# Fitting a minibinder to an S1 motif protein

A protein surface that mixes charge with grease poses an awkward problem. A binder can gain by covering the nonpolar patches, but any charged group it buries along the way loses water and needs a new partner. This site, on an S1 motif domain-containing protein from Lachnospiraceae, has just that mixture, with leucines and aromatic rings set among lysines, arginines and aspartates.

Target sequence: MNTLQNISDLFLGNQGNRPGVPERKGHLKKYESAFQSGEYMMLSFSRVDSITGDLSQVDEDITVIMPADQINGKPYDLRYRAQKLEDVYCVKVTGIDPVRKVVYVSHQAARLEKRPEIEAELKRYLSKKEKTPVVVKGKVLKIQTKMVKGEPVDTGVWLDLCGVGIPAFIYVGNWKRTFTETLRGKASYGDILDVMVLERVERKGMYYYSCSRKELVQDPWDSKELEEKYHKGDIVKIRCLSKRENHWFGEINGLDDIQVFAEYPSQRHNFAIVPGMEYMGTIYYINASERSLKARVFQALSLEQIASENEIPAEEPGDEGPVYISGEPENQDSGAEEV

The starting design was a helical minibinder of 94 residues: MEDESYDKFYLSLIDADDLLEELDDLVKMLINDGFSEEEAKKVVEELKKIKKEYLSKTGDDDDESGKLSPEKVEEIMKMLNDALIKIVKKKRKK

Computed backbone of the complex, before any changes:
Amino acid sequence: MNTLQNISDLFLGNQGNRPGVPERKGHLKKYESAFQSGEYMMLSFSRVDSITGDLSQVDEDITVIMPADQINGKPYDLRYRAQKLEDVYCVKVTGIDPVRKVVYVSHQAARLEKRPEIEAELKRYLSKKEKTPVVVKGKVLKIQTKMVKGEPVDTGVWLDLCGVGIPAFIYVGNWKRTFTETLRGKASYGDILDVMVLERVERKGMYYYSCSRKELVQDPWDSKELEEKYHKGDIVKIRCLSKRENHWFGEINGLDDIQVFAEYPSQRHNFAIVPGMEYMGTIYYINASERSLKARVFQALSLEQIASENEIPAEEPGDEGPVYISGEPENQDSGAEEV
Amino acid sequence: MEDESYDKFYLSLIDADDLLEELDDLVKMLINDGFSEEEAKKVVEELKKIKKEYLSKTGDDDDESGKLSPEKVEEIMKMLNDALIKIVKKKRKK
């Protein structure tokens, strides 16, 4: 448990907060020490060679180079994609030329060294009957999208688990406890997510780890605080998640992970229901035993949306489109479908 | 071998739209490597043209999904990389 968290924090915990450029000037000693000990260094880079794809930086008179094939390995070391200068890399020192004052480093070497250790810890974690939730980081690689009746439907998010090249997938139903119409704007390449690992999914020589974001958060319907804080008649702010022909689903600000059943306003109201927009409403029904919360809205909070003509929600994948994730069995390898 | 499985996995995530986004990122890389913005954009436009011509020869028989086999992805990436190197070398010989 602590090992998994420590390794994922080592590889992914510093993304977006670039470490100071190495400030020890003019001396190879820190690189020589790391080379001899095998300790990892956290580095960022300032230059990409357009011919080789190598990353480099200059520490006074020392040039630190990460060769292109040492970034993420051959098959996914794409010069165009992997050449982000904003990334922070956990690297091993792999060579030193003291005459030329050149230091060679490798992110791939660090990943390959730690990957078997992480796999062993995942096996131990997954074999436990009673699992204490453990926060493990993963880096977003891609949103998986399928075409359903001619419309794109986001089905989940592929991750690099712990930052070491272990494939993982968050099924969209495990993203949050409410309906997720789109993952665009919510999961982007390079985002660092906290996840719980649910199981290892294997198919004929291929595998990935099924993960969840929602399992890291207590189910709000099981919280004693829910019925203390929310009552019939309460005025709340509700964001539209998705539309259906005769109703829509929302989420109350301050009450994450409960899908609110919401009625359409009368046709004589001056506003339309648009996914992503917020409204003032009143709770008219709440019952924790039924896991049901229902609301009516009386005011839009965006004047731009009030001014817009509302398109009829035809072709929403709502009632024809539940072929989205809920219609796909979780024992299906939706994440490994590419082959 | 699990390492080969990881390689195939990562290649399987790349589609035609991802390859276009990678070319736009190339402008930033070329500027960092000393090209002017105008020069960098011209290089990228040439690469997009080469990519489009290659895909039209091989992709017209299937696909509106934009999905490519891992082997095809690797082939296209190698082709674009080789073209980039040739363009950059021509530029630097001046």

All structures and binding effects here were computed, and none was measured. In each round, a script made substitutions in the best design so far, called the parent. Residues marked "target" belong to the target, and all others to the binder.

## Round 1: L80→H

When L80→H was applied, predicted binding stayed about flat. L80, in helix 4, had no steady target contact, whereas histidine lay against target Y80. The pose shifted, however, and N32 lost its hydrogen bonds to the target backbone. Gains and losses may have cancelled, and the parent was kept.

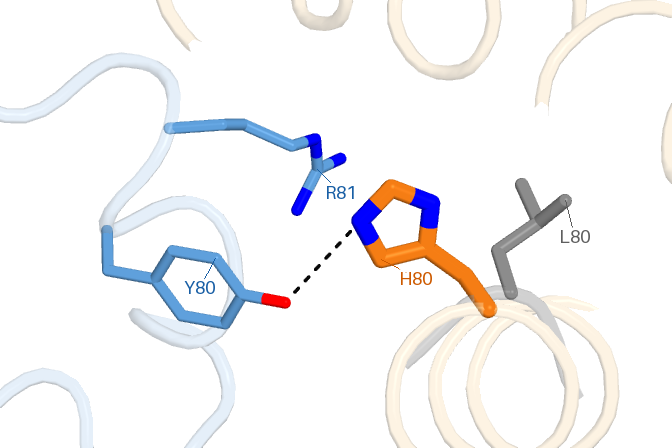
L80→H near target Y80 and R81, with the old side chain in gray, the new one in orange and target residues in blue. Here and below, any dashes link polar atoms that lie close in one sampled model; only those that persist from model to model count as bonds in the text.

## Round 2: L80→P + L84→E

The prediction for L80→P + L84→E was far weaker binding. Neither helix 4 leucine had done much at the interface, with L84 only grazing target S50, yet the variant could not be placed reliably on the target. Proline disrupts helices, and glutamate is costly to bury, so either could have damaged the fold. Both were dropped.

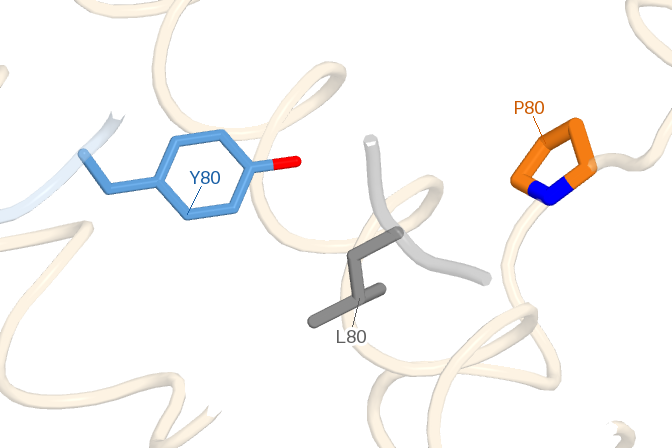
L80→P near target Y80, with the variant laid onto the earlier design's pose.

## Round 3: N32→S

Modelled engagement of the target by the N32→S variant intensified. In helix 2, asparagine had hydrogen-bonded to the backbone of target S46 and V48 and touched target L85. Serine kept only the V48 bond and settled against target R47.

Elsewhere, D7 gained a hydrogen bond to target Q108 and a salt bridge to target R111. The smaller side chain perhaps let the binder seat more comfortably. This variant became the parent.

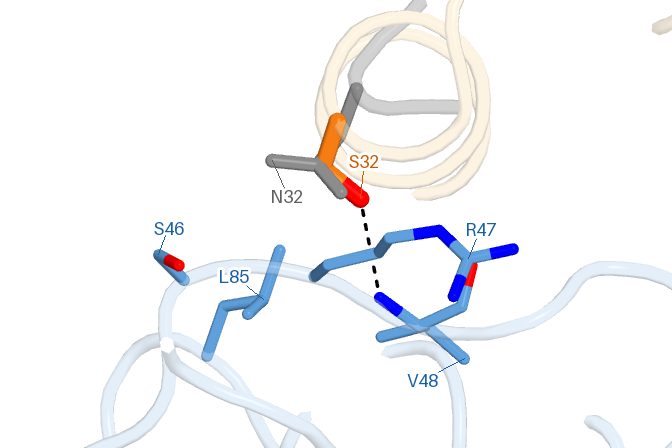
N32→S beside target S46, R47, V48 and L85.

## Round 4: S69→T

With S69→T, predicted binding came out about equal to the parent's. Neither side chain made steady target contact from this loop, so an extra methyl group had little to act on. A salt bridge appeared between K28 and target E86 without evident benefit, and the parent stayed.

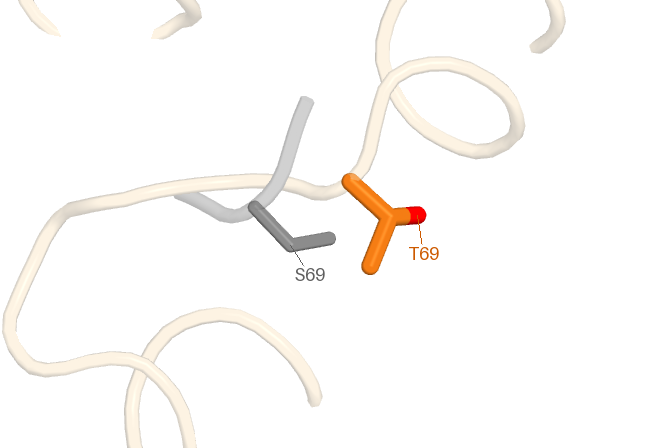
S69→T, with the old binder laid onto the new pose and no target residue close enough to draw.

## Round 5: Y10→S

After Y10→S, the modelled interface was plausibly as stable as before. The helix 1 tyrosine had rested against target N72, L141, D160 and G165, while serine offered only a backbone hydrogen bond to target R79. The pose shifted, bringing Y6 against target G165 and D7 against target K74, which may have made up for the missing ring. Serine was not adopted.

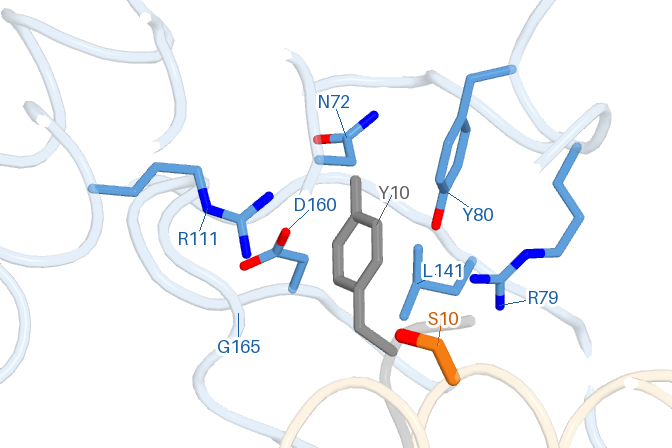
Y10→S with target N72, R79, Y80, R111, L141, D160 and G165.

## Round 6: E22→I + N81→L

When E22→I + N81→L was applied, predicted binding went up. E22, in helix 2, had merely brushed target Q83, but isoleucine met target L78 and R79. In helix 4, N81 gave up a hydrogen bond to target R81, and leucine nestled against target Y76, L78 and R81.

Both new side chains thus converged on one target leucine, suggesting that this patch rewards nonpolar cover. The pose also shifted, and D7 traded its earlier partners for a salt bridge to target K74. Neither substitution can be credited alone, and both entered the new parent.

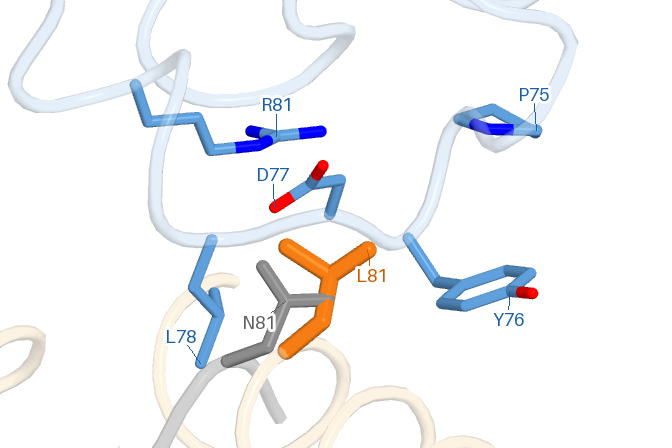
N81→L among target P75, Y76, D77, L78 and R81.

## Round 7: D18→Q

D18→Q was predicted to weaken binding. The helix 2 aspartate had formed a salt bridge with target K142. Glutamine still touched that lysine and hydrogen-bonded to the backbone of target L141, but a neutral amide apparently could not replace the charge pairing. D18 was retained.

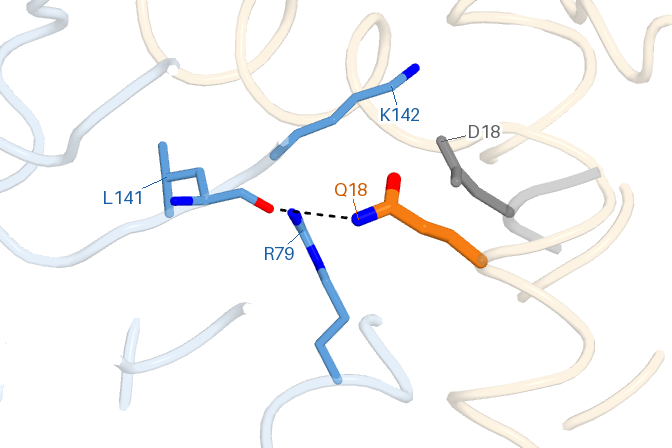
D18→Q near target R79, L141 and K142.

## Round 8: M77→A

Computed engagement by the M77→A variant persisted essentially unchanged. Methionine had reached from helix 4 to target Y76 and D77, whereas alanine touched target R79. New contacts elsewhere, including Y10 with target L141, may have compensated. A long side chain seemed dispensable here, but the parent stood.

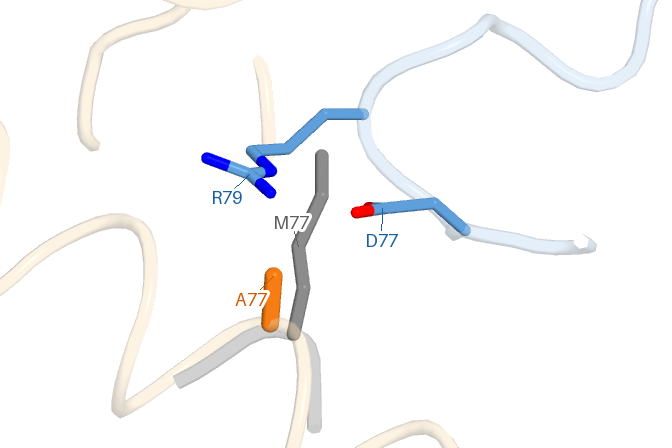
M77→A near target D77 and R79, with the old binder laid onto the new pose.

## Round 9: I85→E

With I85→E, predicted binding came out weaker than the parent's. Both side chains touched target I51 from helix 4, so the likely difference lay in the chemistry of that contact. Two isoleucines shield each other from water, while a carboxylate finds no partner on a hydrocarbon. The substitution was discarded.

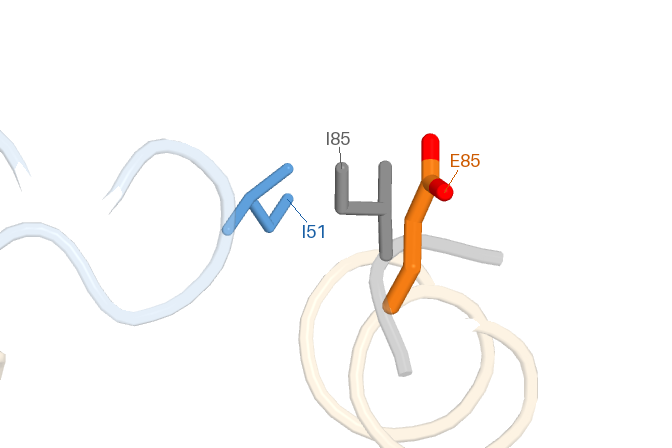
I85→E beside target I51.

## Round 10: L13→Y

The modelled interface after L13→Y was less stable. From helix 1, leucine had fitted against target L141 and W158, with its backbone hydrogen-bonded to target K142. Tyrosine touched only the lysine. The larger, flatter side chain probably suited this spot less well, and leucine stayed.

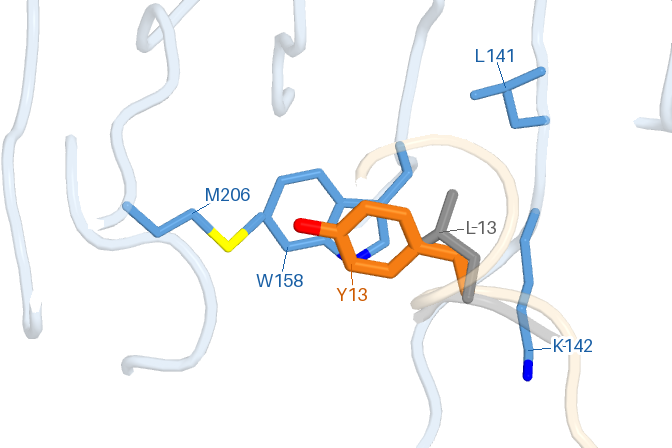
L13→Y with target L141, K142, W158 and M206.

## Round 11: F9→H + L13→Y

When F9→H + L13→Y was applied, predicted binding went down. Histidine kept the helix 1 phenylalanine's contacts with target W158, P167 and M206, and this time tyrosine preserved those of L13.

The contacts therefore did not explain the drop. Tyrosine may fit poorly even when it reaches the same neighbors. Since it had already cost something alone, the effect of histidine remained unclear. Neither was kept.

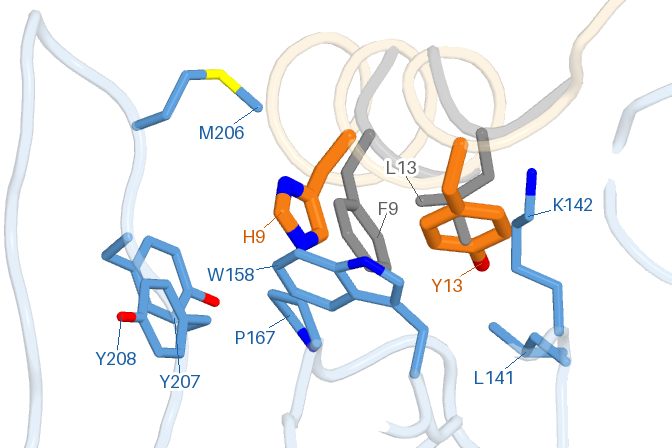
F9→H + L13→Y among target L141, K142, W158, P167, M206, Y207 and Y208.

## Round 12: E74→D + L84→H

E74→D + L84→H was expected to weaken binding sharply. In helix 4, E74 had leaned on target Y76. Aspartate hydrogen-bonded to that tyrosine and formed a salt bridge with target K74, which lost its pairing with D7. Histidine reached the backbone of target S50, where L84 had made no steady contact.

These new bonds hardly account for so large a loss. As in round 2, a polar residue had replaced L84, hinting that this leucine supports the binder's fold, though it was never changed alone. The pair was rejected.

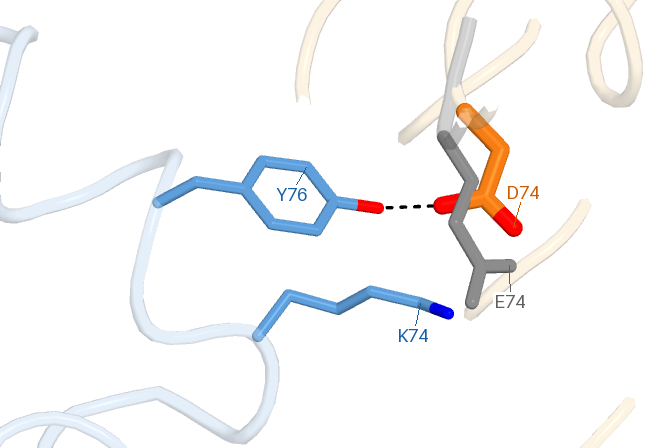
E74→D beside target K74 and Y76.

## Round 13: L13→Q + D18→G

Predicted engagement by the L13→Q + D18→G variant waned greatly. Glutamine stayed against target L141, K142 and W158 but lost the backbone hydrogen bond and brought an amide to a greasy patch. Glycine abandoned the salt bridge to target K142 and may also have loosened helix 2. Either or both could have been responsible, and the parent was retained.

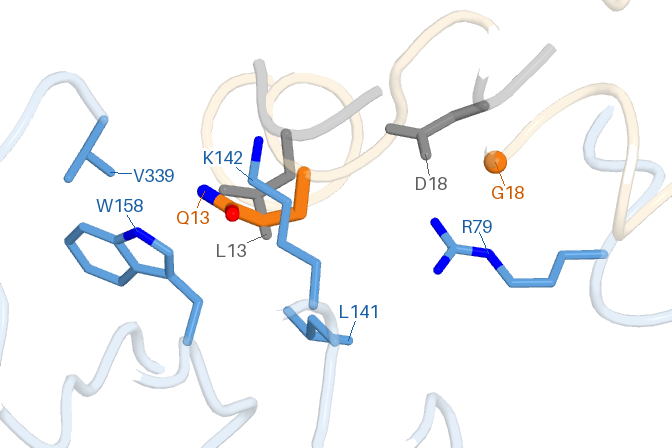
L13→Q + D18→G with target R79, L141, K142, W158 and V339.

## Round 14: D7→Y

With D7→Y, predicted binding came out stronger than the parent's. The helix 1 aspartate had formed a salt bridge with target K74. Tyrosine instead spread across target K74, Y76 and D77 and hydrogen-bonded to the last of these.

A ring that covers surface while offering a polar tip plausibly suits this mixed patch better than an exposed charge. M1 also gained contact with target P167 and backbone hydrogen bonds to target E119 and Y207. The variant became the parent.

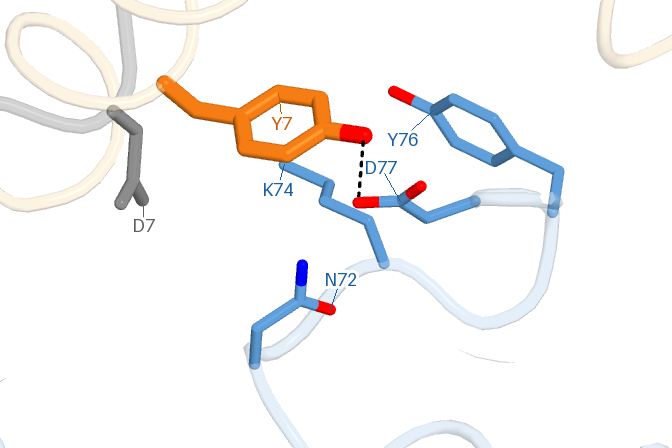
D7→Y with target N72, K74, Y76 and D77.

## Round 15: D3→Q + I22→V

After D3→Q + I22→V, the interface was predicted to be less stable. In helix 1, D3 had formed a salt bridge with target R115, hydrogen-bonded to target Q108 and touched target L112. Glutamine held none of these. Valine, a carbon smaller than isoleucine, kept target L78 but no longer reached target R79. The pose shifted too, so the loss could not be assigned to one substitution. Both were dropped.

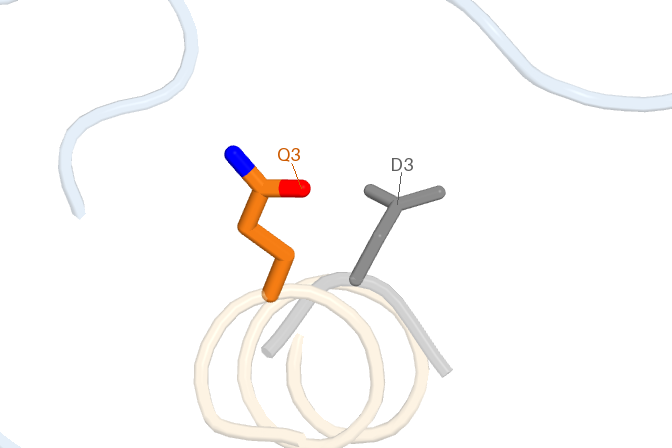
D3→Q, with the old binder laid onto the new pose and no target residue close enough to draw.

## Round 16: L30→S

When L30→S was applied, predicted binding fell steeply. L30, in helix 2, had only skimmed target S50, and serine made no steady contact. So small a change at the interface explains little. More likely, the leucine helped hold the binder's helices together, a job a small polar side chain does badly. L30 stayed.

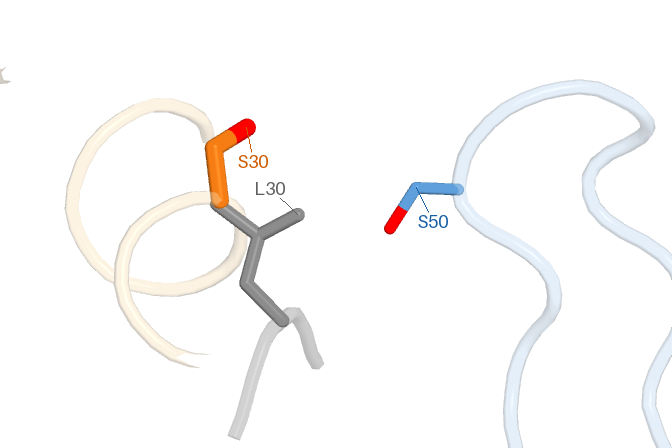
L30→S near target S50.

## Round 17: K89→I

K89→I was predicted to leave binding about unchanged. Both residues touched target I51 from helix 4, and lysine's hydrocarbon stem may already have supplied enough cover. M1 lost its contacts with target E119, P167 and Y207 at no clear cost, suggesting they were not essential. The parent was kept.

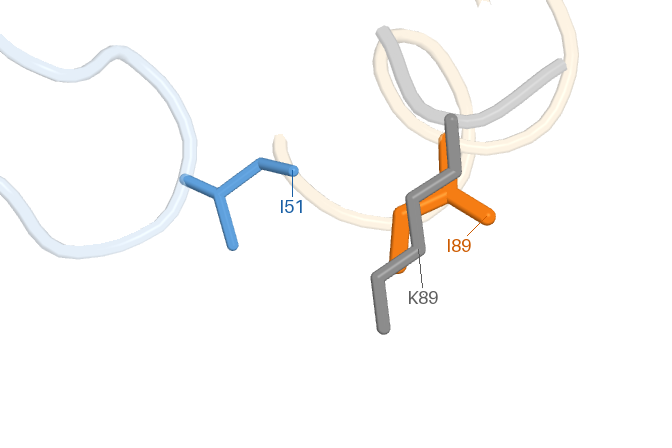
K89→I beside target I51.

## The resulting design

The best design came from round 14 and carried D7→Y + E22→I + N32→S + N81→L. Its predicted binding was far better than the starting design's, and its interface was modelled with confidence.

Final sequence: MEDESYYKFYLSLIDADDLLEILDDLVKMLISDGFSEEEAKKVVEELKKIKKEYLSKTGDDDDESGKLSPEKVEEIMKMLLDALIKIVKKKRKK

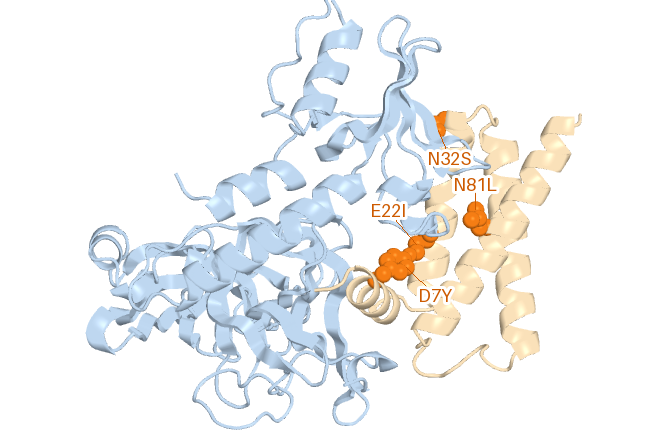
The whole final complex, with the target in pale blue, the binder in pale orange and side chains that differ from the start as orange spheres.

## What this target wants

The predictions favored nonpolar side chains at three patches: L13 against target L141 and W158, with F9 alongside; I22 and L81, tested as a pair, around target L78; and I85 against target I51. They preferred tyrosine to aspartate at position 7, across target K74, Y76 and D77. Serine beat asparagine at position 32, although it held no steady contact in the final model.

Acidic residues looked worth keeping at D18, opposite target K142, and less certainly at D3, opposite target R115. Positions 10, 69, 77, 80 and 89 each tolerated a substitution without gaining from it.

The predictions argued against a bulky ring at position 13, an acid at 85 and a small polar residue at 30. Polar replacements for L84 and proline within helix 4 were also suspect, though seen only in pairs. A leucine that scarcely meets the target may still be holding the binder in shape.